# Recognition of a yeast DNA repair protein by a nanobody

The target was 6-O-methylguanine-DNA methyltransferase from Saccharomycetales, a protein that repairs alkylated guanine in DNA. Its binding site was largely helical, bordered by loops, and mixed aromatic side chains with charged ones.

Target sequence: MNLDDEKKAFHYAVYDTVSRIPHGNVTTYGHIAYLIGRPQNSRQVGSSLKHLRYIRERLNQEGAGLGEVPWWRVVNSAGIISPRNFGEFEQATLLRGEGVVVSERHKMDLEQYGWFPDDVE

Starting nanobody (VHH): QVKLEESGGGLVQAGRSLRLSCAASEHLSSLLLMGWFRQAPGKERESVAVIEGTGDATSYADSVKGRFTISRDNAKKTLYLQMNSLKPEDTAVYYCAAGSRGSPEFDSWGQGTQVTVSS

This is the structural model for those sequences.
Amino acid sequence: MNLDDEKKAFHYAVYDTVSRIPHGNVTTYGHIAYLIGRPQNSRQVGSSLKHLRYIRERLNQEGAGLGEVPWWRVVNSAGIISPRNFGEFEQATLLRGEGVVVSERHKMDLEQYGWFPDDVE
Amino acid sequence: QVKLEESGGGLVQAGRSLRLSCAASEHLSSLLLMGWFRQAPGKERESVAVIEGTGDATSYADSVKGRFTISRDNAKKTLYLQMNSLKPEDTAVYYCAAGSRGSPEFDSWGQGTQVTVSS
Repeated sequence: MNLDDEKKAFHYAVYDTVSRIPHGNVTTYGHIAYLIGRPQNSRQVGSSLKHLRYIRERLNQEGAGLGEVPWWRVVNSAGIISPRNFGEFEQATLLRGEGVVVSERHKMDLEQYGWFPDDVE
Repeated sequence: QVKLEESGGGLVQAGRSLRLSCAASEHLSSLLLMGWFRQAPGKERESVAVIEGTGDATSYADSVKGRFTISRDNAKKTLYLQMNSLKPEDTAVYYCAAGSRGSPEFDSWGQGTQVTVSS
């Protein structure tokens, strides 16, 4: 896959922003899109995280210096784990390990666990 | 890639127990997740149980809750699945899997071990 500079900047912003989600908190694909200045691109945020292994490796080969990205801390706007992007059991297990209460329907309380800052710096 | 080797499968009567083991080539703390999956003839492979590589958080499929227990022994680099009250519906090839910290997917898989539950 050949990535132009604009697409690389998008992926870097997604991964950098996701890396700022505190342990034990979650945010939504839409809020990540909002924070990176691309509020209409929540679907592309999901795709970026789904392909994290490949894209992060490519960016790091060019010197991006990205560490571990806590992809499991991103859920849909209803506070539900999206099966489209990740394995439901996998994401639920990781969130439960951080102390997030995740129901049998893979839903969590965004009022309690949500992280929704206006910006990241 | 971590190498995974399952053992402990076999033929067992309904209502009885089996314990599956999965030996890993690396310390489990280097892994994000480990899990057991199964595939019955003519069906898609499904998640059975998942556990963190370093923590104690677990998840179970509804069909096995209360009967199966996933666990690990870090000193032995081994993942376990204790399967109690076995039913014919549990008949499948069981796979051990591990996910590295850089991937949202399980990227290492064992060869599988057959479990057959007779009525």

Numbering is sequential along each chain and follows no antibody scheme. All structures and outcomes were computed, so every statement about binding is a prediction, not a measurement.

The starting binder laid CDR1 against target Trp71, Trp72 and the helix spanning Glu90 to Leu94. CDR2 and the framework covered Phe89, Thr93 and Arg96, while CDR3 reached Arg53, Glu68, Trp71, Phe86 and Glu90. This design was the first running best.

## 1. I51A/S100P

Following I51A/S100P, the binder was predicted to bind more weakly. CDR2 residue 51 only grazed target Thr93 as either isoleucine or alanine, and CDR3 residue 100 had no stable contact in either form. The contacts did not explain the loss, and the pair was dropped.

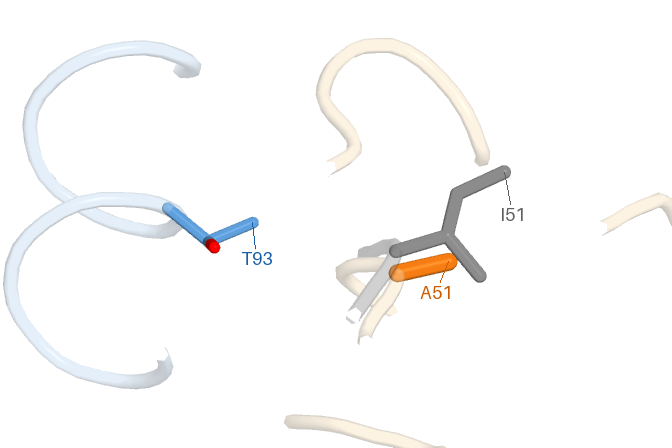
I51A beside target Thr93, with the old side chain gray, the new one orange and target residues blue. The close-ups each come from a single predicted structure, whose polar contacts are dashed; the text goes by what most predictions agree on, which may be fewer bonds.

## 2. E52H/D107K

The predicted outcome for E52H/D107K, against the running best, was a large loss. Glu52 in CDR2 had brushed target Thr93, Leu94 and Gly97, and Asp107 in CDR3 had brushed Arg53. The variant could not be placed with confidence. Lysine near Arg53 may have been repelled, but the two changes were not separated.

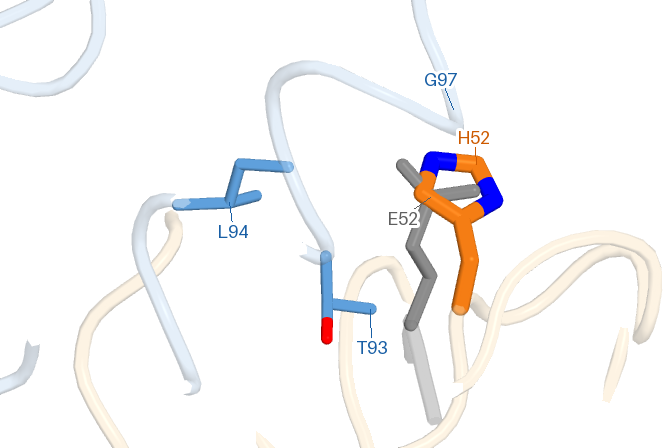
E52H with target Thr93, Leu94 and Gly97.

## 3. L32G

Taken on its own, L32G appeared to disfavor binding strongly in the model. Leu32 in CDR1 had rested against target Trp71, Trp72 and Leu94, and with glycine no reliable complex emerged. The leucine probably served as a hydrophobic anchor, although added loop flexibility may also have mattered.

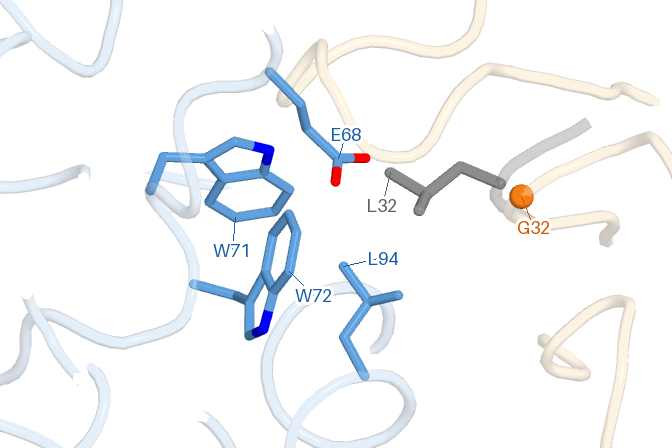
L32G with target Glu68, Trp71, Trp72 and Leu94.

## 4. P104S

Following P104S, the binder was predicted to bind about as strongly as before. Pro104 in CDR3 had packed against target Trp71 and Phe86. Serine instead met Leu52, hydrogen-bonded to Asn85 and formed a backbone-to-backbone hydrogen bond with Phe86. Polar contacts apparently compensated for lost aromatic packing, and the running best stood.

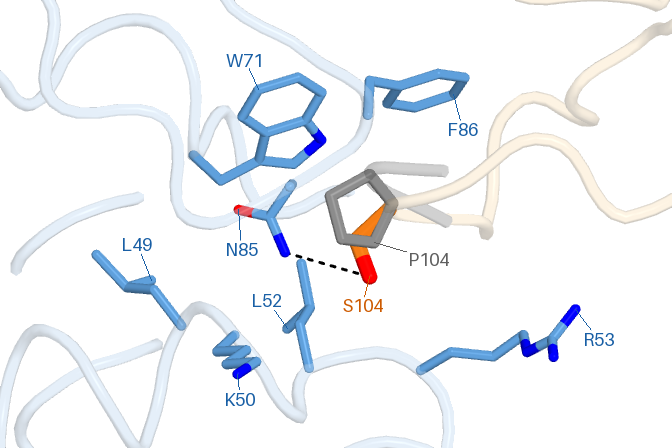
P104S with target Leu52, Trp71, Asn85 and Phe86.

## 5. L33T/G102E

Relative to the running best, L33T/G102E was a predicted loss. Leu33 in CDR1 had covered target Glu90, Thr93 and Leu94, whereas threonine reached only Glu90. Neighboring Leu32 also lost Trp72 and Leu94. In CDR3, Glu102 formed salt bridges with Arg53 and Arg56, which glycine had scarcely touched. These exposed ion pairs may have been worth less than the hydrophobic packing surrendered.

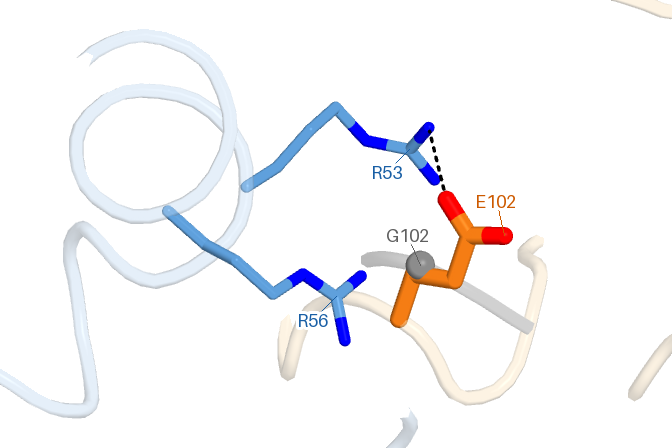
G102E with target Arg53 and Arg56.

## 6. S59P/P104Y

Taken together, S59P/P104Y appeared to disfavor modeled binding severely. Ser59 in CDR2 had touched target Phe89 and hydrogen-bonded to Thr93 and Arg96, bonds that a proline side chain cannot make. Tyrosine added bulk where Pro104 had met Trp71 and Phe86. No credible pose was found, and either change could have been responsible.

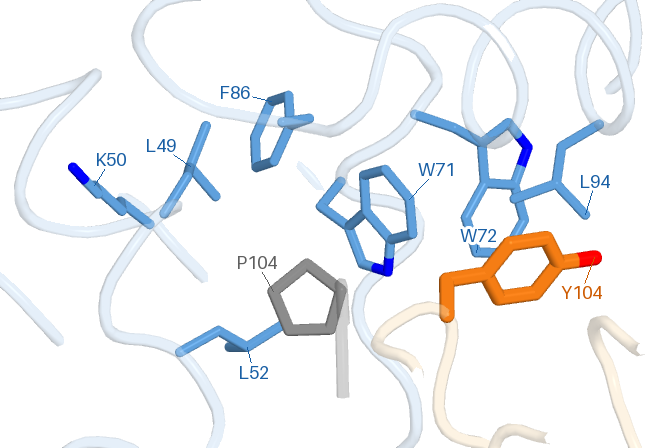
P104Y laid onto the earlier design's pose, near target Trp71, Trp72 and Phe86.

## 7. L32N/E52R

Following L32N/E52R, the binder was expected to bind far more weakly. Asparagine put a polar amide where Leu32 had met the target's tryptophans and Leu94, while arginine reversed the charge at binder position 52. The pose became uncertain. This agreed with a need for leucine-like packing at position 32, though arginine may have contributed.

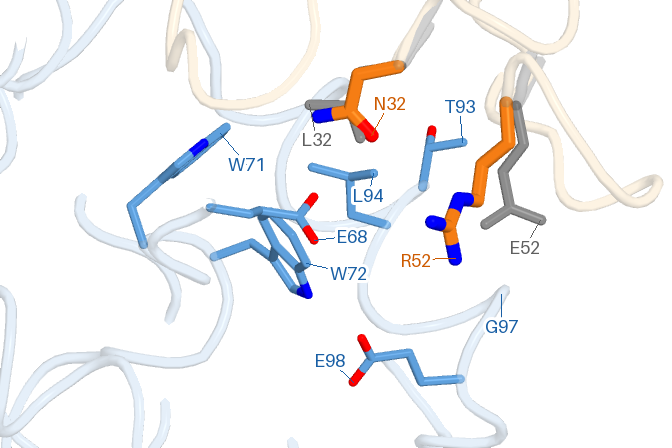
L32N/E52R with target Trp71, Trp72, Thr93, Leu94 and Gly97.

## 8. G102S

The computed outcome for G102S, against the running best, was a wash. Gly102 had lain at the fringe of target Arg53 and Arg56, and serine gained a hydrogen bond to Arg56 through its backbone. Binder Ser47 and Val50 also engaged Glu90. The added contacts brought no clear benefit, and the change was not kept.

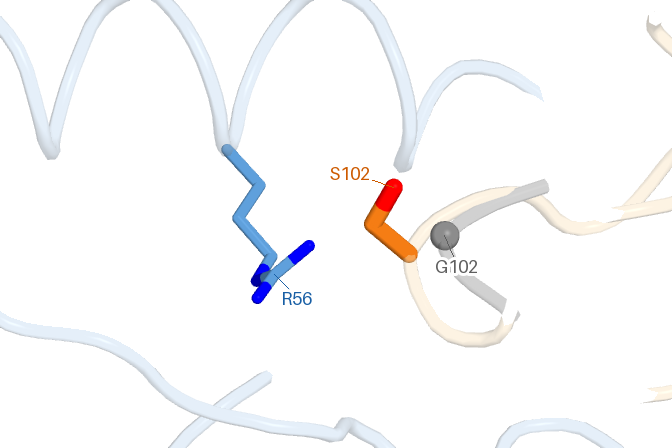
G102S with target Arg56.

## 9. E52N/P104S

Taken as a pair, E52N/P104S appeared to favor binding in the model. Asn52 touched target Thr93 and Gly97 only lightly, much as glutamate had. Ser104 again exchanged Trp71 packing for contact with Leu52 and Asn85 and the backbone bond to Phe86. Binder Ser47 and Val50 engaged Glu90, while the salt bridge from Lys65 to target Glu104 lapsed.

Because P104S alone had been neutral, the gain pointed to E52N, by itself or in concert with the serine. Removing a negative charge beside a helix bearing glutamates was a plausible reason. Both changes entered the running best.

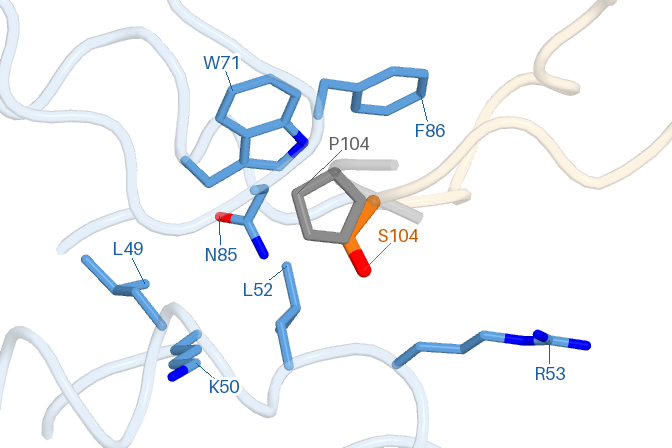
P104S with target Leu52, Trp71, Asn85 and Phe86.

## 10. F106Y

Following F106Y, the binder was predicted to bind more strongly. Phe106 in CDR3 had packed against target Phe86 and Glu90. Tyrosine preserved that packing and added a hydrogen bond to Glu90, whose carboxylate is a good acceptor for a phenolic hydroxyl. Binder Ser47 gave up its own bond to Glu90, Leu32 reached Phe86, and the Lys65 salt bridge returned. The change was carried forward.

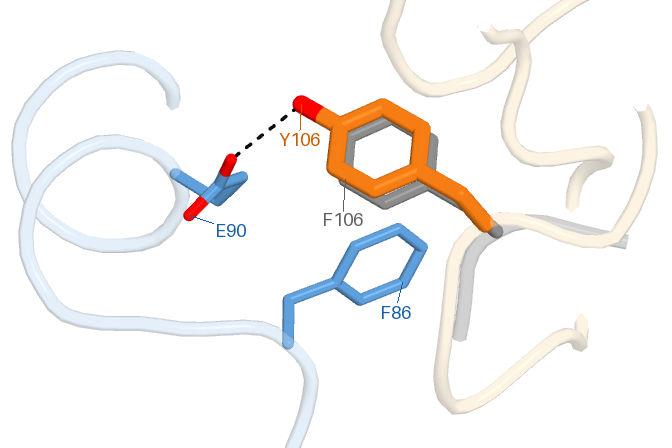
F106Y with target Phe86 and Glu90.

## 11. L32Y/S59Y

Compared with the new running best, L32Y/S59Y was a predicted loss. Leu32 had packed against target Trp72, Phe86 and Leu94, but tyrosine held no stable contact. Tyr59 spread over Phe89, Ala92, Arg96 and His106, trading the serine's hydrogen bonds for one to His106. That broader contact may not have repaid the loss of the CDR1 anchor.

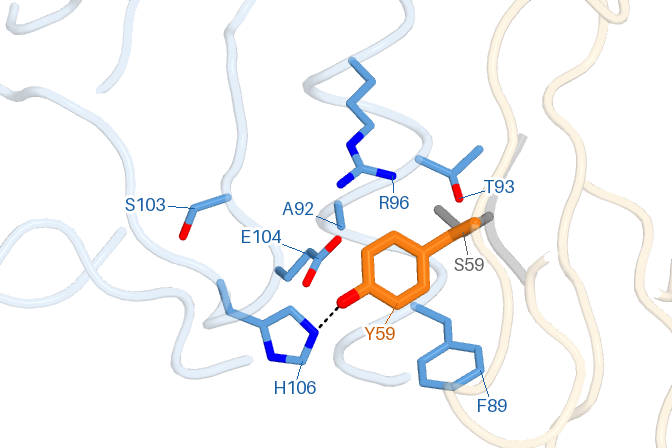
S59Y with target Phe89, Ala92, Thr93, Arg96 and His106.

## 12. A57L

By itself, A57L appeared to disfavor predicted binding heavily. Ala57 in CDR2 had fitted against target Thr93 and Arg96. Leucine met Gly97 instead, and binder Val50 lost Thr93. The larger side chain probably kept CDR2 from seating on the helix, and a new salt bridge from binder Asp107 to Arg53 did not compensate.

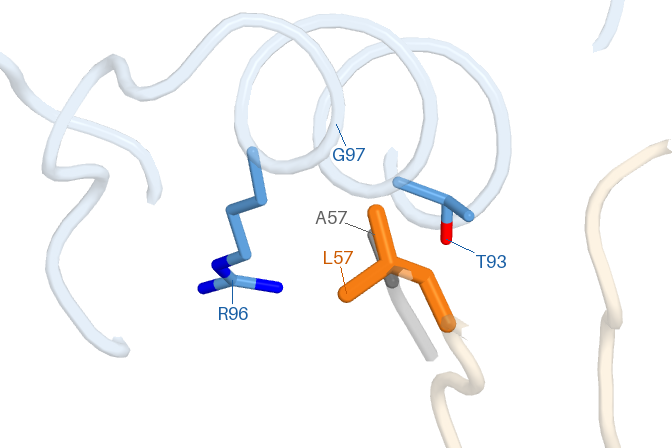
A57L with target Thr93, Arg96 and Gly97.

## 13. Y106W

Following Y106W, the binder was expected to bind more weakly. Tryptophan retained both the packing on target Phe86 and Glu90 and a hydrogen bond to Glu90, so the local contacts offered little explanation. Binder Ala57 lost Arg96, hinting that the larger ring shifted the fit. Tyrosine stayed.

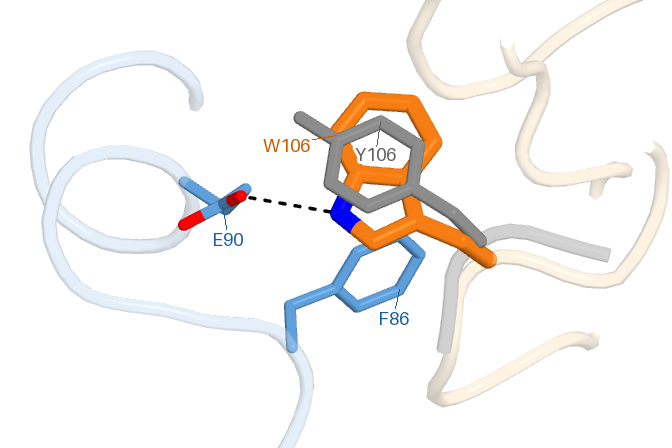
Y106W with target Phe86 and Glu90.

## 14. V50I/A57P

The modeled outcome for V50I/A57P, against the running best, was a large loss. In CDR2, Val50 had lain against target Glu90 and Thr93, and Ala57 against Thr93 and Arg96. The variant yielded no dependable pose. Both changes enlarged side chains at a seemingly close fit, and proline also constrained the backbone, but their effects could not be distinguished.

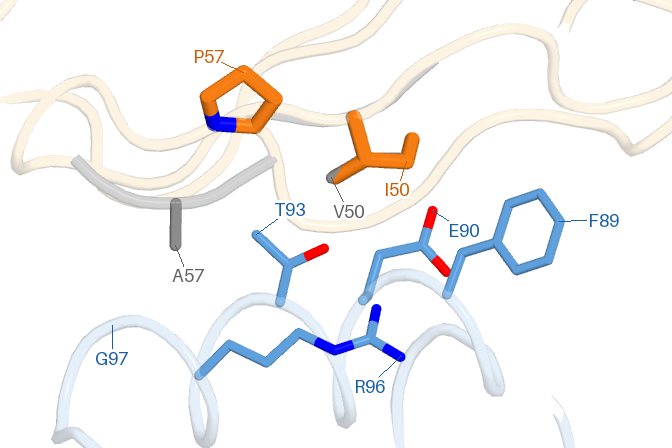
V50I/A57P laid onto the earlier design's pose, near target Glu90, Thr93 and Arg96.

## 15. G102Y/E105V

Taken together, the CDR3 changes G102Y/E105V appeared to disfavor binding in the model. Tyr102 packed against target Arg56, Gly67 and Glu68, far exceeding glycine's glancing contact, while Val105 lost the glutamate's faint touch on Phe86. Binder Leu32 and Leu33 also left Phe86, and Ser104 lost its backbone bond there. Disengagement from Phe86 may have outweighed the peripheral gains.

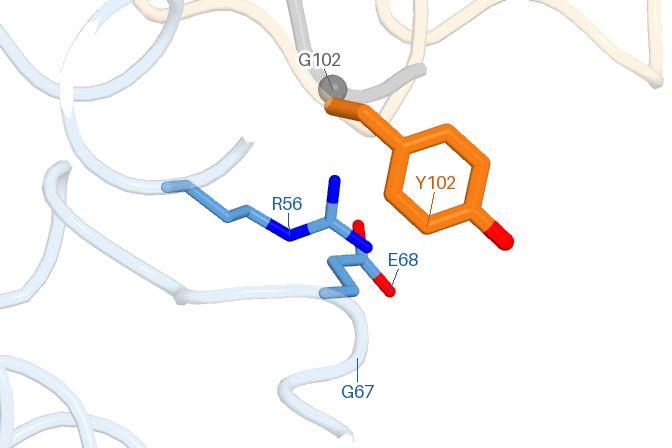
G102Y with target Arg56, Gly67 and Glu68.

## 16. G99V

Following G99V, predicted binding was about as strong as before. Valine in CDR3 packed against target Phe86, which glycine had hardly reached, but binder Leu32 and Leu33 lost that ring, with Leu32 gaining Trp71. Packing seemed to be redistributed without net benefit, and the running best stood.

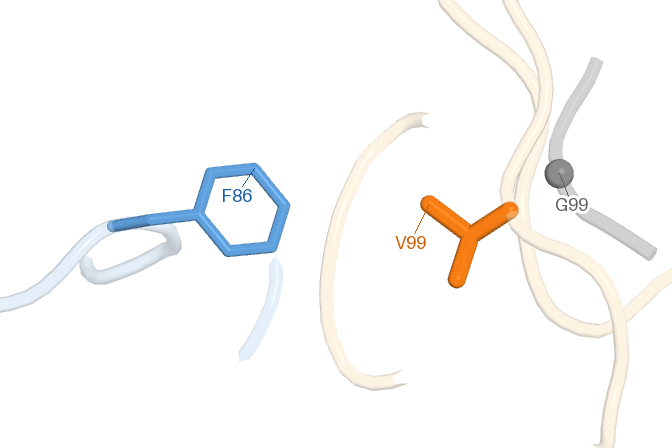
G99V with target Phe86.

## 17. R101Y

The predicted outcome for R101Y, against the running best, was a wash. Arg101 in CDR3 had packed against target Glu68 and formed a salt bridge with it. Tyrosine kept only the packing, suggesting that the charge pairing was dispensable. The change was not adopted.

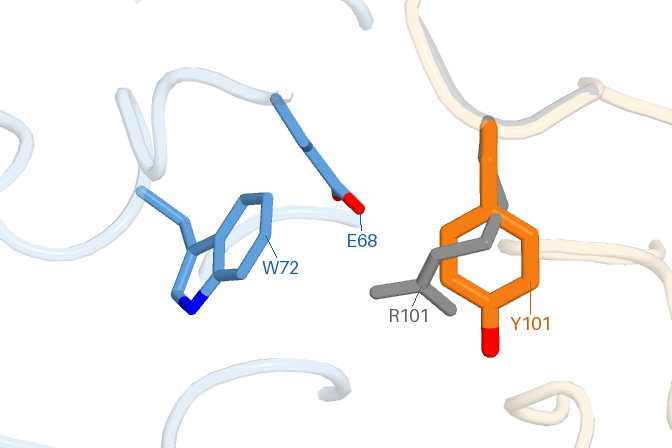
R101Y with target Glu68 and Trp72.

## The final design and what the target favors

The best design overall was design 10, carrying E52N/P104S/F106Y. Its interface was modeled with confidence, and it was predicted to bind far better than the starting nanobody.

Final sequence: QVKLEESGGGLVQAGRSLRLSCAASEHLSSLLLMGWFRQAPGKERESVAVINGTGDATSYADSVKGRFTISRDNAKKTLYLQMNSLKPEDTAVYYCAAGSRGSSEYDSWGQGTQVTVSS

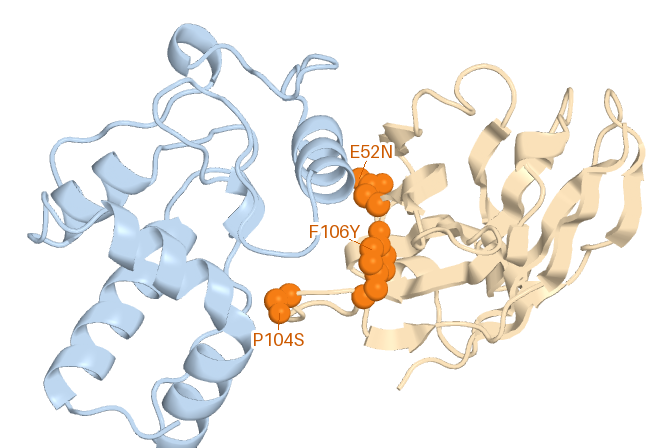
The final complex, with the target pale blue, the binder pale orange and side chains that differ from the start as orange spheres.

The predictions favored a hydrophobic anchor in CDR1, with Leu32 on target Trp72, Phe86 and Leu94, and Leu33 alongside. Glycine at position 32 was very costly, and asparagine and tyrosine appeared only in losing pairs. In CDR2 they favored compact residues against the helix bearing target Thr93 and Arg96: alanine at 57 and, on evidence from paired changes, valine at 50, a hydrogen-bonding serine at 59 and neutral asparagine at 52.

In CDR3, tyrosine at 106 suited target Phe86 and Glu90 better than phenylalanine or tryptophan, and serine at 104 allowed backbone pairing with Phe86. Positions 99 and 101 tolerated the substitutions tried, while extra contacts from position 102 never accompanied a gain. Above all, the predictions argued against crowding position 57 or giving up the leucines' packing in exchange for salt bridges or bulk at the rim.